Mutating an antibody against an ArpU family regulator

The surface this antibody covers is a patch of helices and loops, where aromatic and aliphatic side chains mingle with charged ones. It belongs to a phage transcriptional regulator of the ArpU family from Lactobacillus, and the sequence used here may be just one domain of that protein.

Target sequence: MERKDVNEFLKKDFWGYMYDGGIHPGKLTGASFDLAPSGHSNINTTEKSYVEILSKAERAEYLALTILRAIKECTNLTYHGKHRAILEAYYIENLNNSQVRLKVGMTDAEYKPAKKAALIEFIKRYDYWREARDCPELPELFYPQKTKKHPKAIEK

Starting antibody Fv, heavy and light variable domains: VH: EVQLVESGGGLVQPGGSLRLSCAASGFTLIIYGIHWVRQAPGKGLEWVASISPFFDLTSYADSVKGRFTISADTSKNTAYLQMNSLRAEDTAVYYCARSRTFLASKRQGLDYWGQGTLVTVSS VL: DIQMTQSPSSLSASVGDRVTITCRASQSNGYYFAWYQQKPGKAPKLLIYSDDQRASGVPSRFSGSRSGTDFTLTISSLQPEDFATYYCQQSYFFPWTFGQGTKVEIK

This is the structural model for those sequences.
């Protein structure tokens, strides 16, 4: 299976699914999406059968909502770097890095590591929901290393 | 036959709680949005809350946020509205309704509605 | 929030009349627009979705149209069973909002 850069995925593929599913990204900025008190985890065989009969547009919506669920589950505590707020502002609200940094109240020195940590957390949440919602179309994701030899720096 | 049946309404004092149920038959909740819409006596329709049961994603009207909780149990094919800290202005007939998909496209519409259940909040 | 303003709030008409109800959205809402019919003591019933699509079982005398942010429900020849209250609704942004309603009464 071909792995994909998480930043490219969130900028391109995620928006592609939202567009194909009839979800207008600019209109989500006024909407409030909260996680329900008790989660629906893995899909069962009966639920798989219903998911398999989705139209192309409904399938795209299904994939987009799975990705959105992974974003919404990311931590938003100041102590942990406000990962959900960073991801929502940058990839959903389409703010640039300076705007996001100002919105979350961070210095440049704080923001860059927090955004990296947010993307790493997103990959963990995404991997869980991709399997739990039976989404074989969704690729495995990675956080890209710089051109230097630091693969161990990404492990966390 | 697609059907939605609300239950759990009644008379309650201000500050009290009620749990409404919306039992679905003739379809499964998994790919549908479920919505609560209320209508105060002699008044128009007001959207209250929505859930995508499969994704556990919800949205609430500002007037009920923090007090009401929408949920679903797909194994029982039933959605719920837990209403806490009830106020006189919450008095209404509460309808549950479905949409084909939670956020979908041009097919969006509340195509089936229950008969409604009356909630009266008075001292 | 998208405010939906219906006009008129009520009207009187005779069987066979052409009836027009309008709804104005405070901002653009794409194809996320619907009309509902409600009779006293009953739940609302979906008439029109996606601006101009009739719901299953809705008679062809009901039609919807759009011009910009102005939406129109037309009943081409009013029948006795059409005396009801009509609501427009947008589902583009949460909170989803309804118009205040238009009551169609027998003249």
């Amino acid at each position: 299976m071909e792995r994909k850069d998480v930043n490219e995925f969130l900028k391109k593929d995620f928006w592609g699914y939202m567009y194909d599913g009839g979800i207008h990204p600019g209109k989500l900025t006024g909407a409030s999406f909260d996680l329900a008190p008790s989660g629906h985890s893995n899909i069962n065989t009966t639920e798989k059968s219903y998911v398999e009969i989705l139209s192309k547009a409904e399938r795209a919506e299904y994939l987009a909502l799975t990705i959105l669920r992974a974003i919404k589950e990311c931590t938003n505590l100041t102590y942990h770097g406000k990962h959900r707020a960073i991801l929502e502002a940058y990839y959903i609200e389409n703010l640039n890095n300076s705007q996001v940094r100002l919105k979350v109240g961070m210095t440049d020195a704080e923001y860059k590591p927090a955004k990296k940590a947010a993307l790493i957390e997103f990959i963990k949440r995404y991997d869980y929901w991709r399997e739990a919602r039976d989404c074989p179309e969704l690729p495995e994701l990675f956080y890209p290393q710089k051109t230097k030899k630091h693969p161990k720096a990404i492990e966390k | 036959e697609v059907q939605l049946v609300e239950s759990g309404g009644g008379l309650v004092q201000p500050g009290g709680s009620l749990r409404l149920s919306c039992a679905a038959s003739g379809f499964t909740l998994i790919i549908y949005g479920i919505h609560w819409v209320r209508q105060a006596p002699g008044k128009g329709l007001e959207w209250v809350a929505s859930i995508s049961p499969f994704f556990d994603l919800t949205s609430y009207a500002d007037s009920v946020k923090g007090r009401f909780t929408i949920s679903a149990d797909t194994s029982k094919n039933t959605a719920y509205l837990q209403m806490n800290s009830l106020r006189a202005e919450d008095t209404a007939v509460y309808y549950c309704a479905r949409s084909r998909t939670f956020l979908a496209s041009k097919r969006q519409g509340l195509d089936y509605w229950g008969q409604g259940t009356l909630v009266t909040v008075s001292s | 929030d998208i405010q939906m303003t219906q006009s008129p709030s009520s009207l009187s008409a005779s069987v066979g009349d052409r009836v027009t109800i309008t709804c104005r959205a405070s901002q653009s809402n794409g194809y996320y627009f619907a009309w509902y019919q409600q009779k006293p003591g009953k739940a609302p019933k979906l008439l029109i979705y996606s601006d101009d699509q009739r719901a299953s079982g809705v008679p062809s005398r009901f039609s919807g149209s759009r011009s910009g942010t102005d939406f129109t429900l037309t009943i081409s020849s009013l029948q006795p069973e059409d005396f009801a209250t009509y609501y427009c609704q947008q589902s583009y942004f949460f909170p989803w909002t309804f118009g205040q309603g238009t009551k169609v009464e027998i003249k």

All structures and outcomes here are computed, with a predicted interface standing in for an assay. Each step tests one mutation against the baseline, the best design so far. Antibody residues are marked heavy or light, and unmarked residues belong to the target. Numbering runs sequentially along each chain and follows no antibody scheme.

Problem: Following heavy F54E, how does the antibody compare with the baseline?

Solution: It is predicted to bind far worse. In CDR-H2, heavy F54 rests against I43, V51, Y62 and R133, and its backbone hydrogen-bonds to R133. The mutant has no reliable pose. Even with an arginine nearby, a carboxylate seems a poor replacement for a ring in these largely nonpolar surroundings.

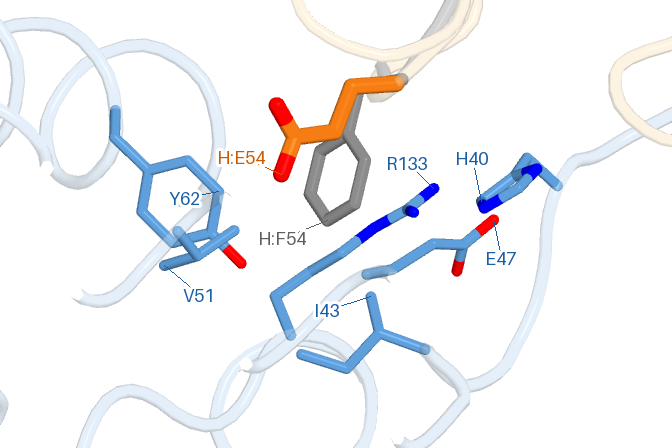
Heavy F54E laid onto the baseline pose near I43, V51, Y62 and R133, with the old side chain gray, the new one orange and target residues blue. Throughout, dashed lines are the polar contacts of just the one model drawn; the text goes by what most predictions agree on, which may be fewer bonds.

Problem: Is heavy L57M likely to hurt the interaction?

Solution: No, predicted binding stays about the same. This CDR-H2 leucine only grazes D34, L35, L65 and L68. Methionine packs against F33, L35 and R69, and light F93 picks up G26, but the added contacts bring no clear benefit. The baseline keeps leucine.

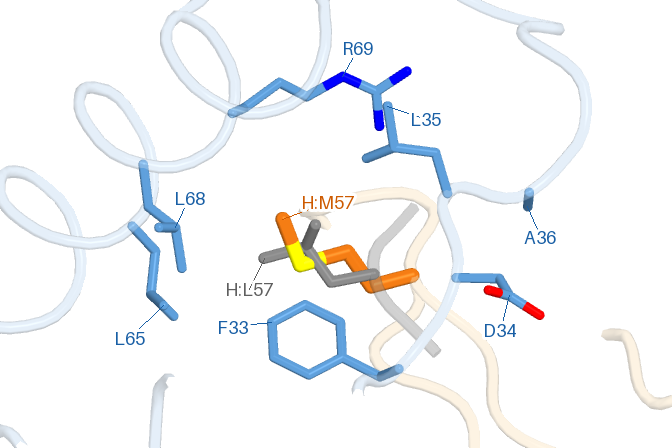
Heavy L57M with F33, L35, L65 and R69.

Problem: Does heavy F55T help or hurt?

Solution: It hurts, according to the prediction. Heavy F55, also in CDR-H2, lies against the helical residues Y62, L65 and T66, with a backbone hydrogen bond to R69. The threonine variant cannot be placed with confidence. Its short side chain probably covers too little of that helix.

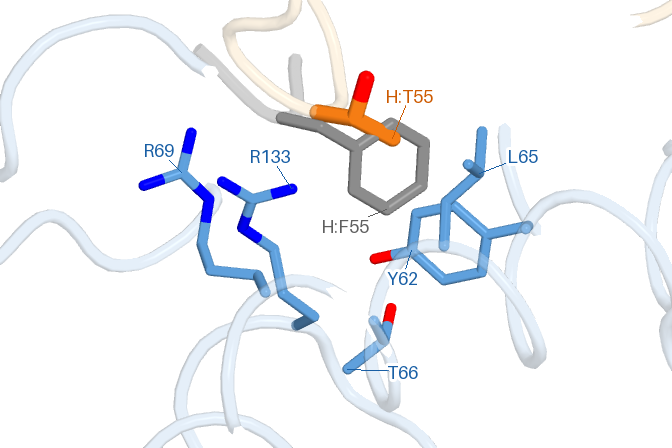
Heavy F55T with Y62, L65, T66 and R69.

Problem: Should heavy F102K go into the next design?

Solution: No; it is predicted to undermine binding. Heavy F102 in CDR-H3 only brushes E61. A lysine might be expected to pair with that glutamate, yet no dependable pose emerges. So slight an original contact does not explain the loss.

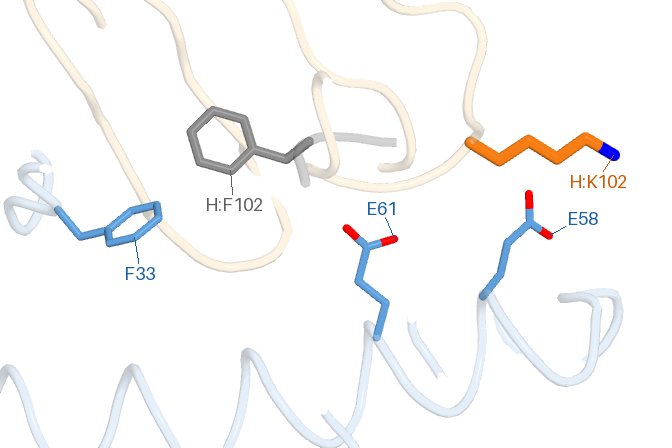
Heavy F102K laid onto the baseline pose near F33, E58 and E61.

Problem: Is the heavy F55E variant likely to gain or lose affinity?

Solution: It is predicted to lose affinity. The ring that covers Y62, L65 and T66 is gone, and the modelled pose is uncertain. R69 offers a possible charge partner, but glutamate, like threonine, presumably cannot replace the broad nonpolar contact.

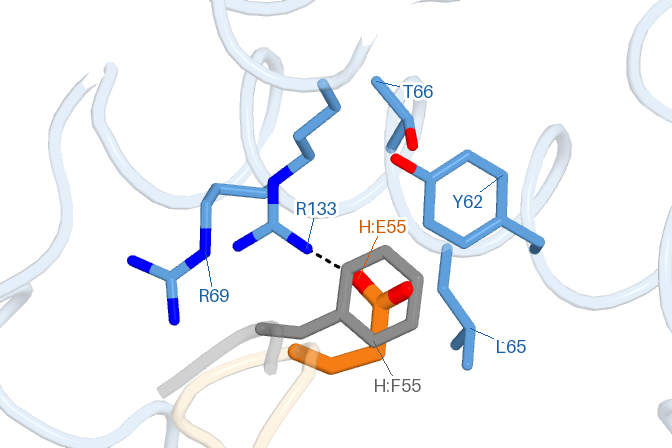
Heavy F55E with Y62, L65, T66 and R69.

Problem: How does heavy L57Q compare with the baseline?

Solution: Its computed binding is worse, with no trustworthy pose. Glutamine is about as long as the tolerated methionine but ends in a polar amide. That suggests the space near L35, L65 and L68 prefers a greasy side chain, however lightly leucine touches it.

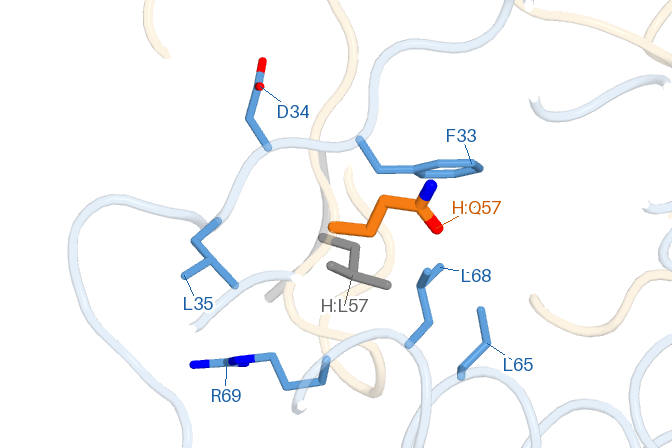
Heavy L57Q laid onto the baseline pose near L35, L65 and L68.

Problem: Is heavy L57G likely to change the interaction?

Solution: Yes, the prediction is that it hurts. Glycine removes the side chain that reaches toward the target's leucines, and the model settles on no convincing pose. Lost nonpolar bulk or a floppier CDR-H2 could be responsible.

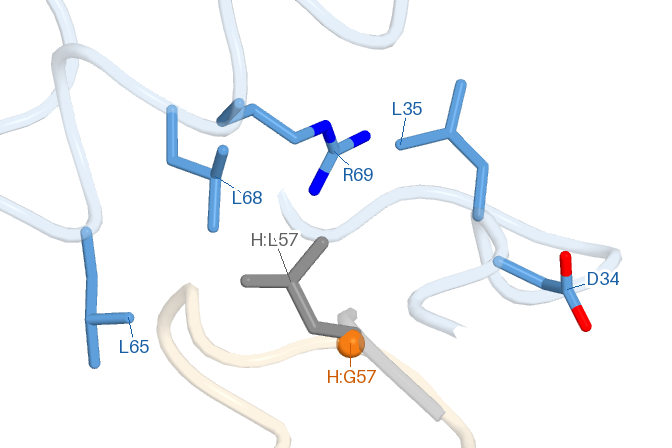
Heavy L57G laid onto the baseline pose near D34, L35, L65 and L68.

Problem: Does heavy I30E help or hurt?

Solution: It is predicted to hurt. Heavy I30 in CDR-H1 packs against E47, so the mutation would put one acid beside another. Repulsion is a plausible cause, though the mutant's pose is too uncertain to show it.

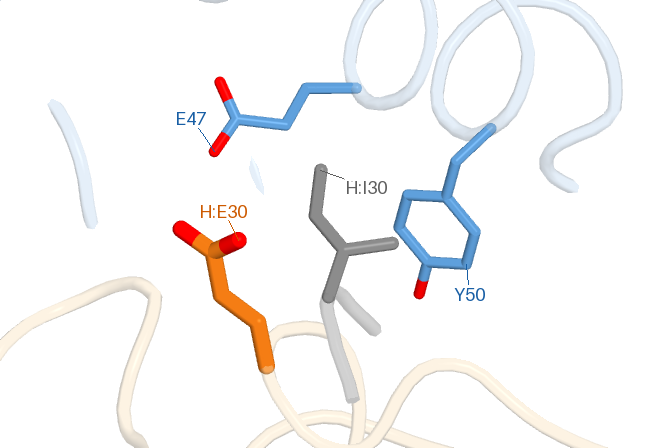
Heavy I30E with E47 and Y50.

Problem: Should heavy T58F be carried forward?

Solution: It is optional, as computed binding seems unaffected. Heavy T58 in CDR-H2 touches A36 and hydrogen-bonds to the backbone of D34 through both its own backbone and its side chain. Phenylalanine keeps the backbone bond and trades the other for packing along D34, L35 and A36, while heavy D56 loses its packing against R69. These changes appear to cancel, and the baseline keeps threonine.

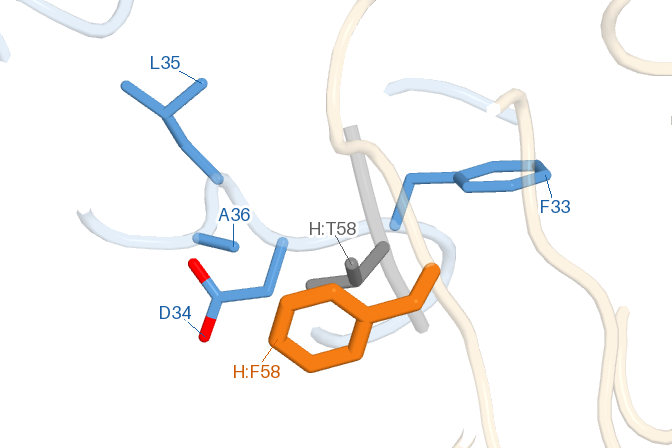
Heavy T58F with D34, L35 and A36.

Problem: Is heavy L57D likely to gain or lose affinity?

Solution: A loss is predicted, and the pose is unreliable. Aspartate would bring a charge close to L35, L65 and L68, with the acidic D34 also nearby. Together with methionine, glutamine and glycine, it points to a need for nonpolar bulk here.

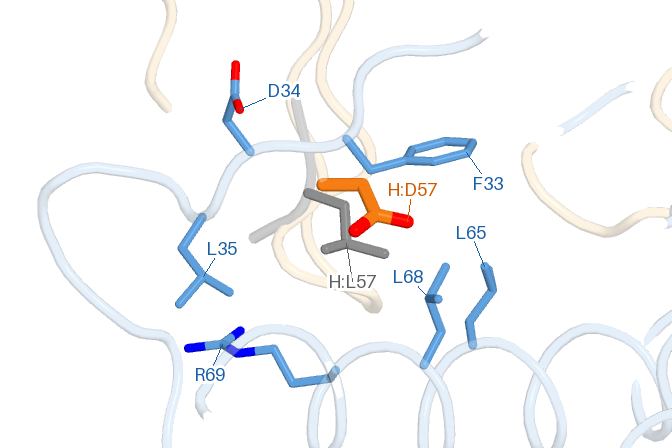
Heavy L57D laid onto the baseline pose near D34, L35, L65 and L68.

Problem: Following heavy T58I, how does the antibody compare with the baseline?

Solution: It is predicted to bind better, and it becomes the new baseline. Isoleucine gives up threonine's side-chain hydrogen bond, keeps the backbone pairing with D34, and packs against D34 and A36. Like threonine, it branches close to the backbone, which favors an extended conformation. Combining that shape with a nonpolar surface may be why it gains where phenylalanine only breaks even.

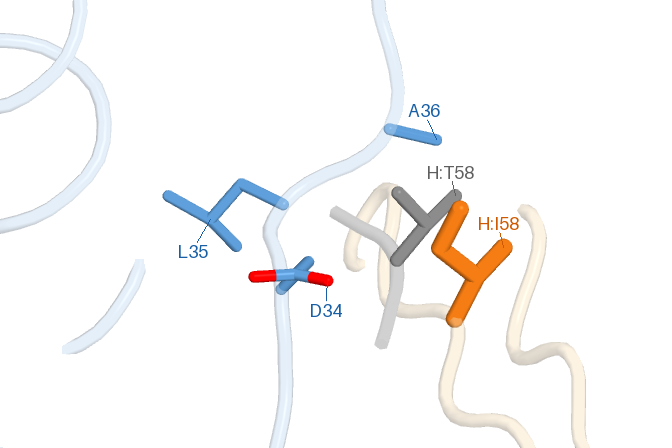
Heavy T58I with D34, L35 and A36.

Problem: Is heavy F55Y likely to affect the interaction?

Solution: Yes, it likely hurts, going by the model. In the current baseline, heavy F55 packs against Y62 and L65. Tyrosine keeps both contacts, adds a hydrogen bond to the backbone of Y62, and bonds to R69 through its own backbone, while light F94 loses touch with S32. The contacts do not readily explain the decline, although burying a hydroxyl may cost more than its bond repays.

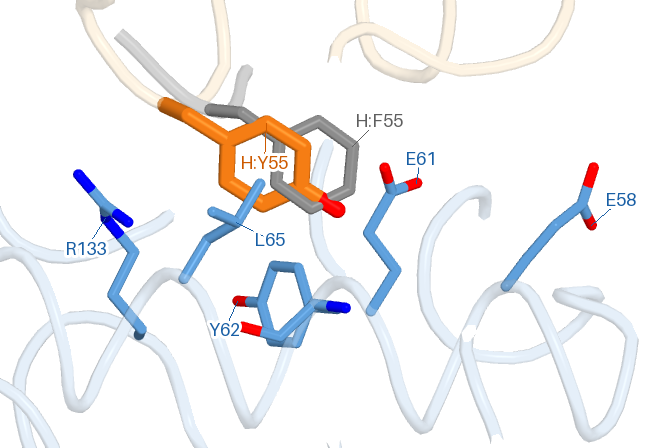
Heavy F55Y with E61, Y62, L65 and R133.

Problem: Does heavy F102D help or hurt?

Solution: It hurts predicted binding badly. Heavy F102 now packs against E61, and replacing it with aspartate leaves no credible pose. An acid is probably unwelcome beside E61 and E58, but repulsion cannot be the whole story, since lysine also loses ground.

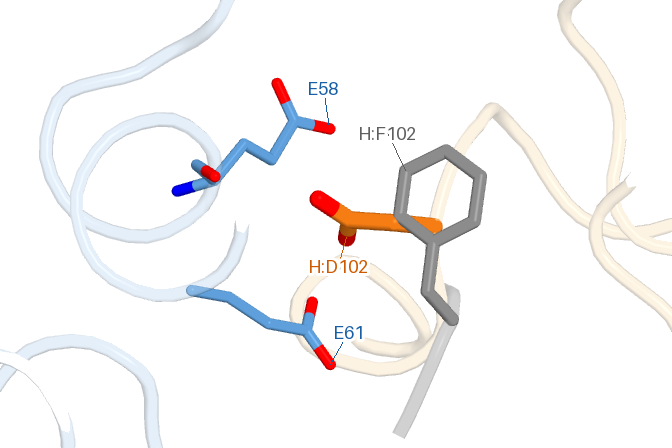
Heavy F102D with E58 and E61.

Problem: Should heavy F102R join the design?

Solution: No; it seems to undermine computed binding severely. Arginine could in principle form a salt bridge with E61, but the phenylalanine's packing is lost and no firm pose results. With both signs of charge faring poorly, the likelier requirement is an uncharged ring, perhaps to support the shape of CDR-H3.

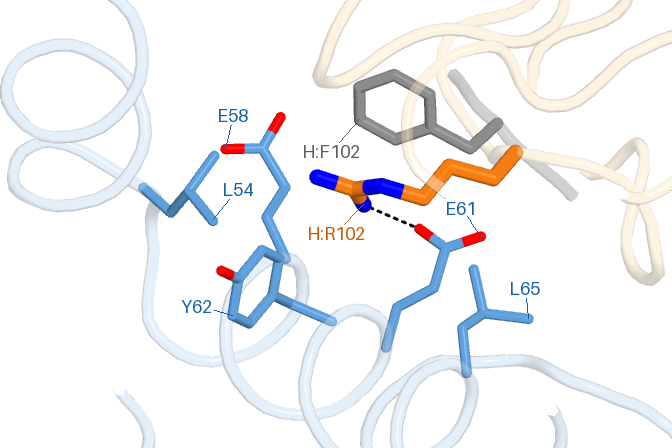
Heavy F102R laid out with E58, E61, Y62 and L65.

Problem: Is light Y32A likely to gain or lose affinity?

Solution: It is predicted to gain a great deal, and it joins heavy T58I in the baseline. Light Y32 in CDR-L1 hydrogen-bonds to the backbone of G22, whereas alanine makes no lasting contact with the target. The changes show up in the other chain: heavy I30 gains packing on V51, heavy I31 on E58, and heavy F55 on T66. Meanwhile heavy L103 and heavy A104 give up their backbone bonds to E61, and heavy A104 and heavy S105 lie against G22 in the new pose. The bulky tyrosine may have been keeping the heavy loops from a better fit.

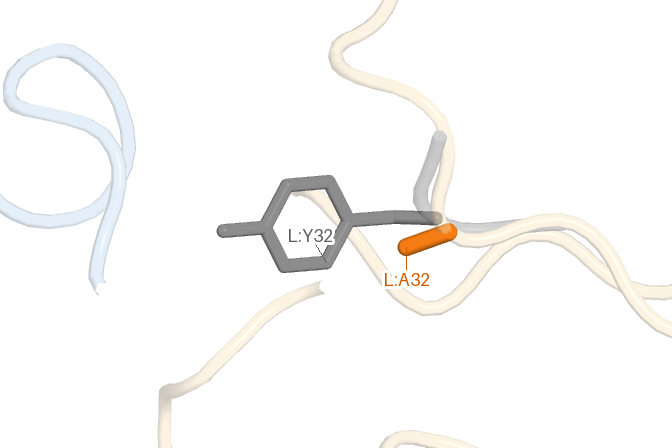
Light Y32A with the old binder laid onto the new pose, where no target residue is close enough to be drawn.

Problem: How does light Y92Q compare with the baseline?

Solution: It is predicted to bind far worse. Light Y92 in CDR-L3 packs against H24 and K27, while glutamine merely skims G22. The newly gained packing of heavy I30 on V51, heavy I31 on E58 and heavy F55 on T66 also disappears. Other contacts form, including heavy I31 with Y50 and heavy R100 with E58, but do not compensate. This ring seems to help hold the whole antibody in position.

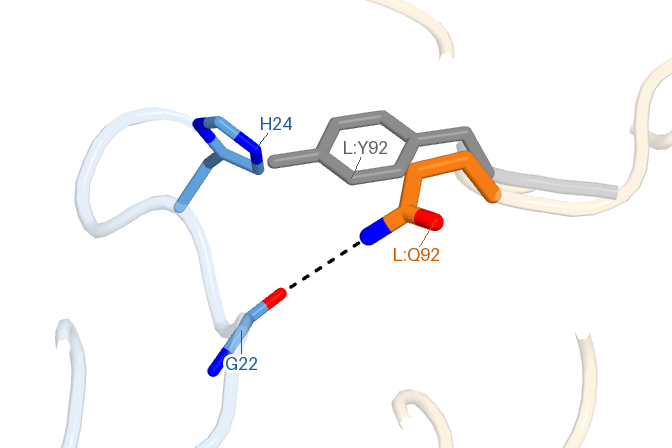
Light Y92Q near G22 and H24, with the old binder laid onto the new pose.

Problem: Is heavy L103W likely to alter the interaction?

Solution: Yes, it is predicted to do serious harm. Heavy L103 in CDR-H3 nestles among I23, F33 and L65, with a backbone hydrogen bond to K27. Tryptophan retains only F33. The same heavy-chain packing on V51, E58 and T66 is lost as in the previous step, despite new contacts such as heavy F54 with V51. The larger ring probably does not fit the space that leucine fills.

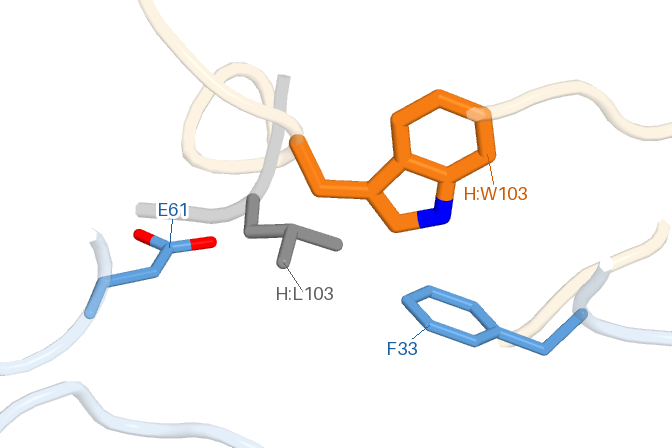
Heavy L103W near F33 and E61, with the old binder laid onto the new pose.

The best design overall carries heavy T58I and light Y32A. It is predicted to bind far better than the starting antibody, and its interface is modelled with confidence.

Final sequence: VH: EVQLVESGGGLVQPGGSLRLSCAASGFTLIIYGIHWVRQAPGKGLEWVASISPFFDLISYADSVKGRFTISADTSKNTAYLQMNSLRAEDTAVYYCARSRTFLASKRQGLDYWGQGTLVTVSS VL: DIQMTQSPSSLSASVGDRVTITCRASQSNGYAFAWYQQKPGKAPKLLIYSDDQRASGVPSRFSGSRSGTDFTLTISSLQPEDFATYYCQQSYFFPWTFGQGTKVEIK

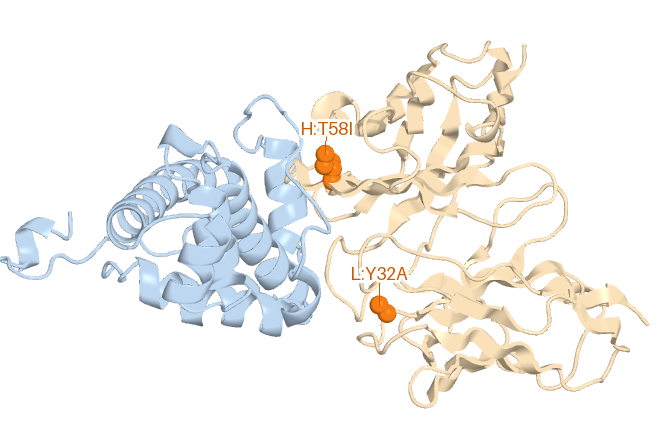
The whole final complex, with the target pale blue, the binder pale orange and the side chains that differ from the start as orange spheres.

Against this target, the predictions favor an interface built largely on well-fitted nonpolar side chains. Phenylalanines at heavy 54 and heavy 55 cover the region around I43, Y62, L65, T66 and R133. Leucine at heavy 103 fits among I23, F33 and L65, and tyrosine at light 92 rests on H24 and K27. Heavy 57 suits leucine or methionine, heavy 58 does best with isoleucine along the D34 to A36 loop, and heavy 30 and heavy 102 do best keeping isoleucine and phenylalanine. At light 32, the small alanine is preferred to tyrosine.

Polar contacts accompany this packing, including salt bridges from heavy D56 to R69 and from heavy R107 to E61, though no step tests those two residues. The predictions argue against trading the nonpolar side chains for charged or polar ones, even when an opposite charge sits nearby. They also disfavor glycine at heavy 57, an added hydroxyl on the ring at heavy 55, and the bulk of tryptophan at heavy 103. Fit appears to matter more than any single hydrogen bond, since both retained mutations give one up.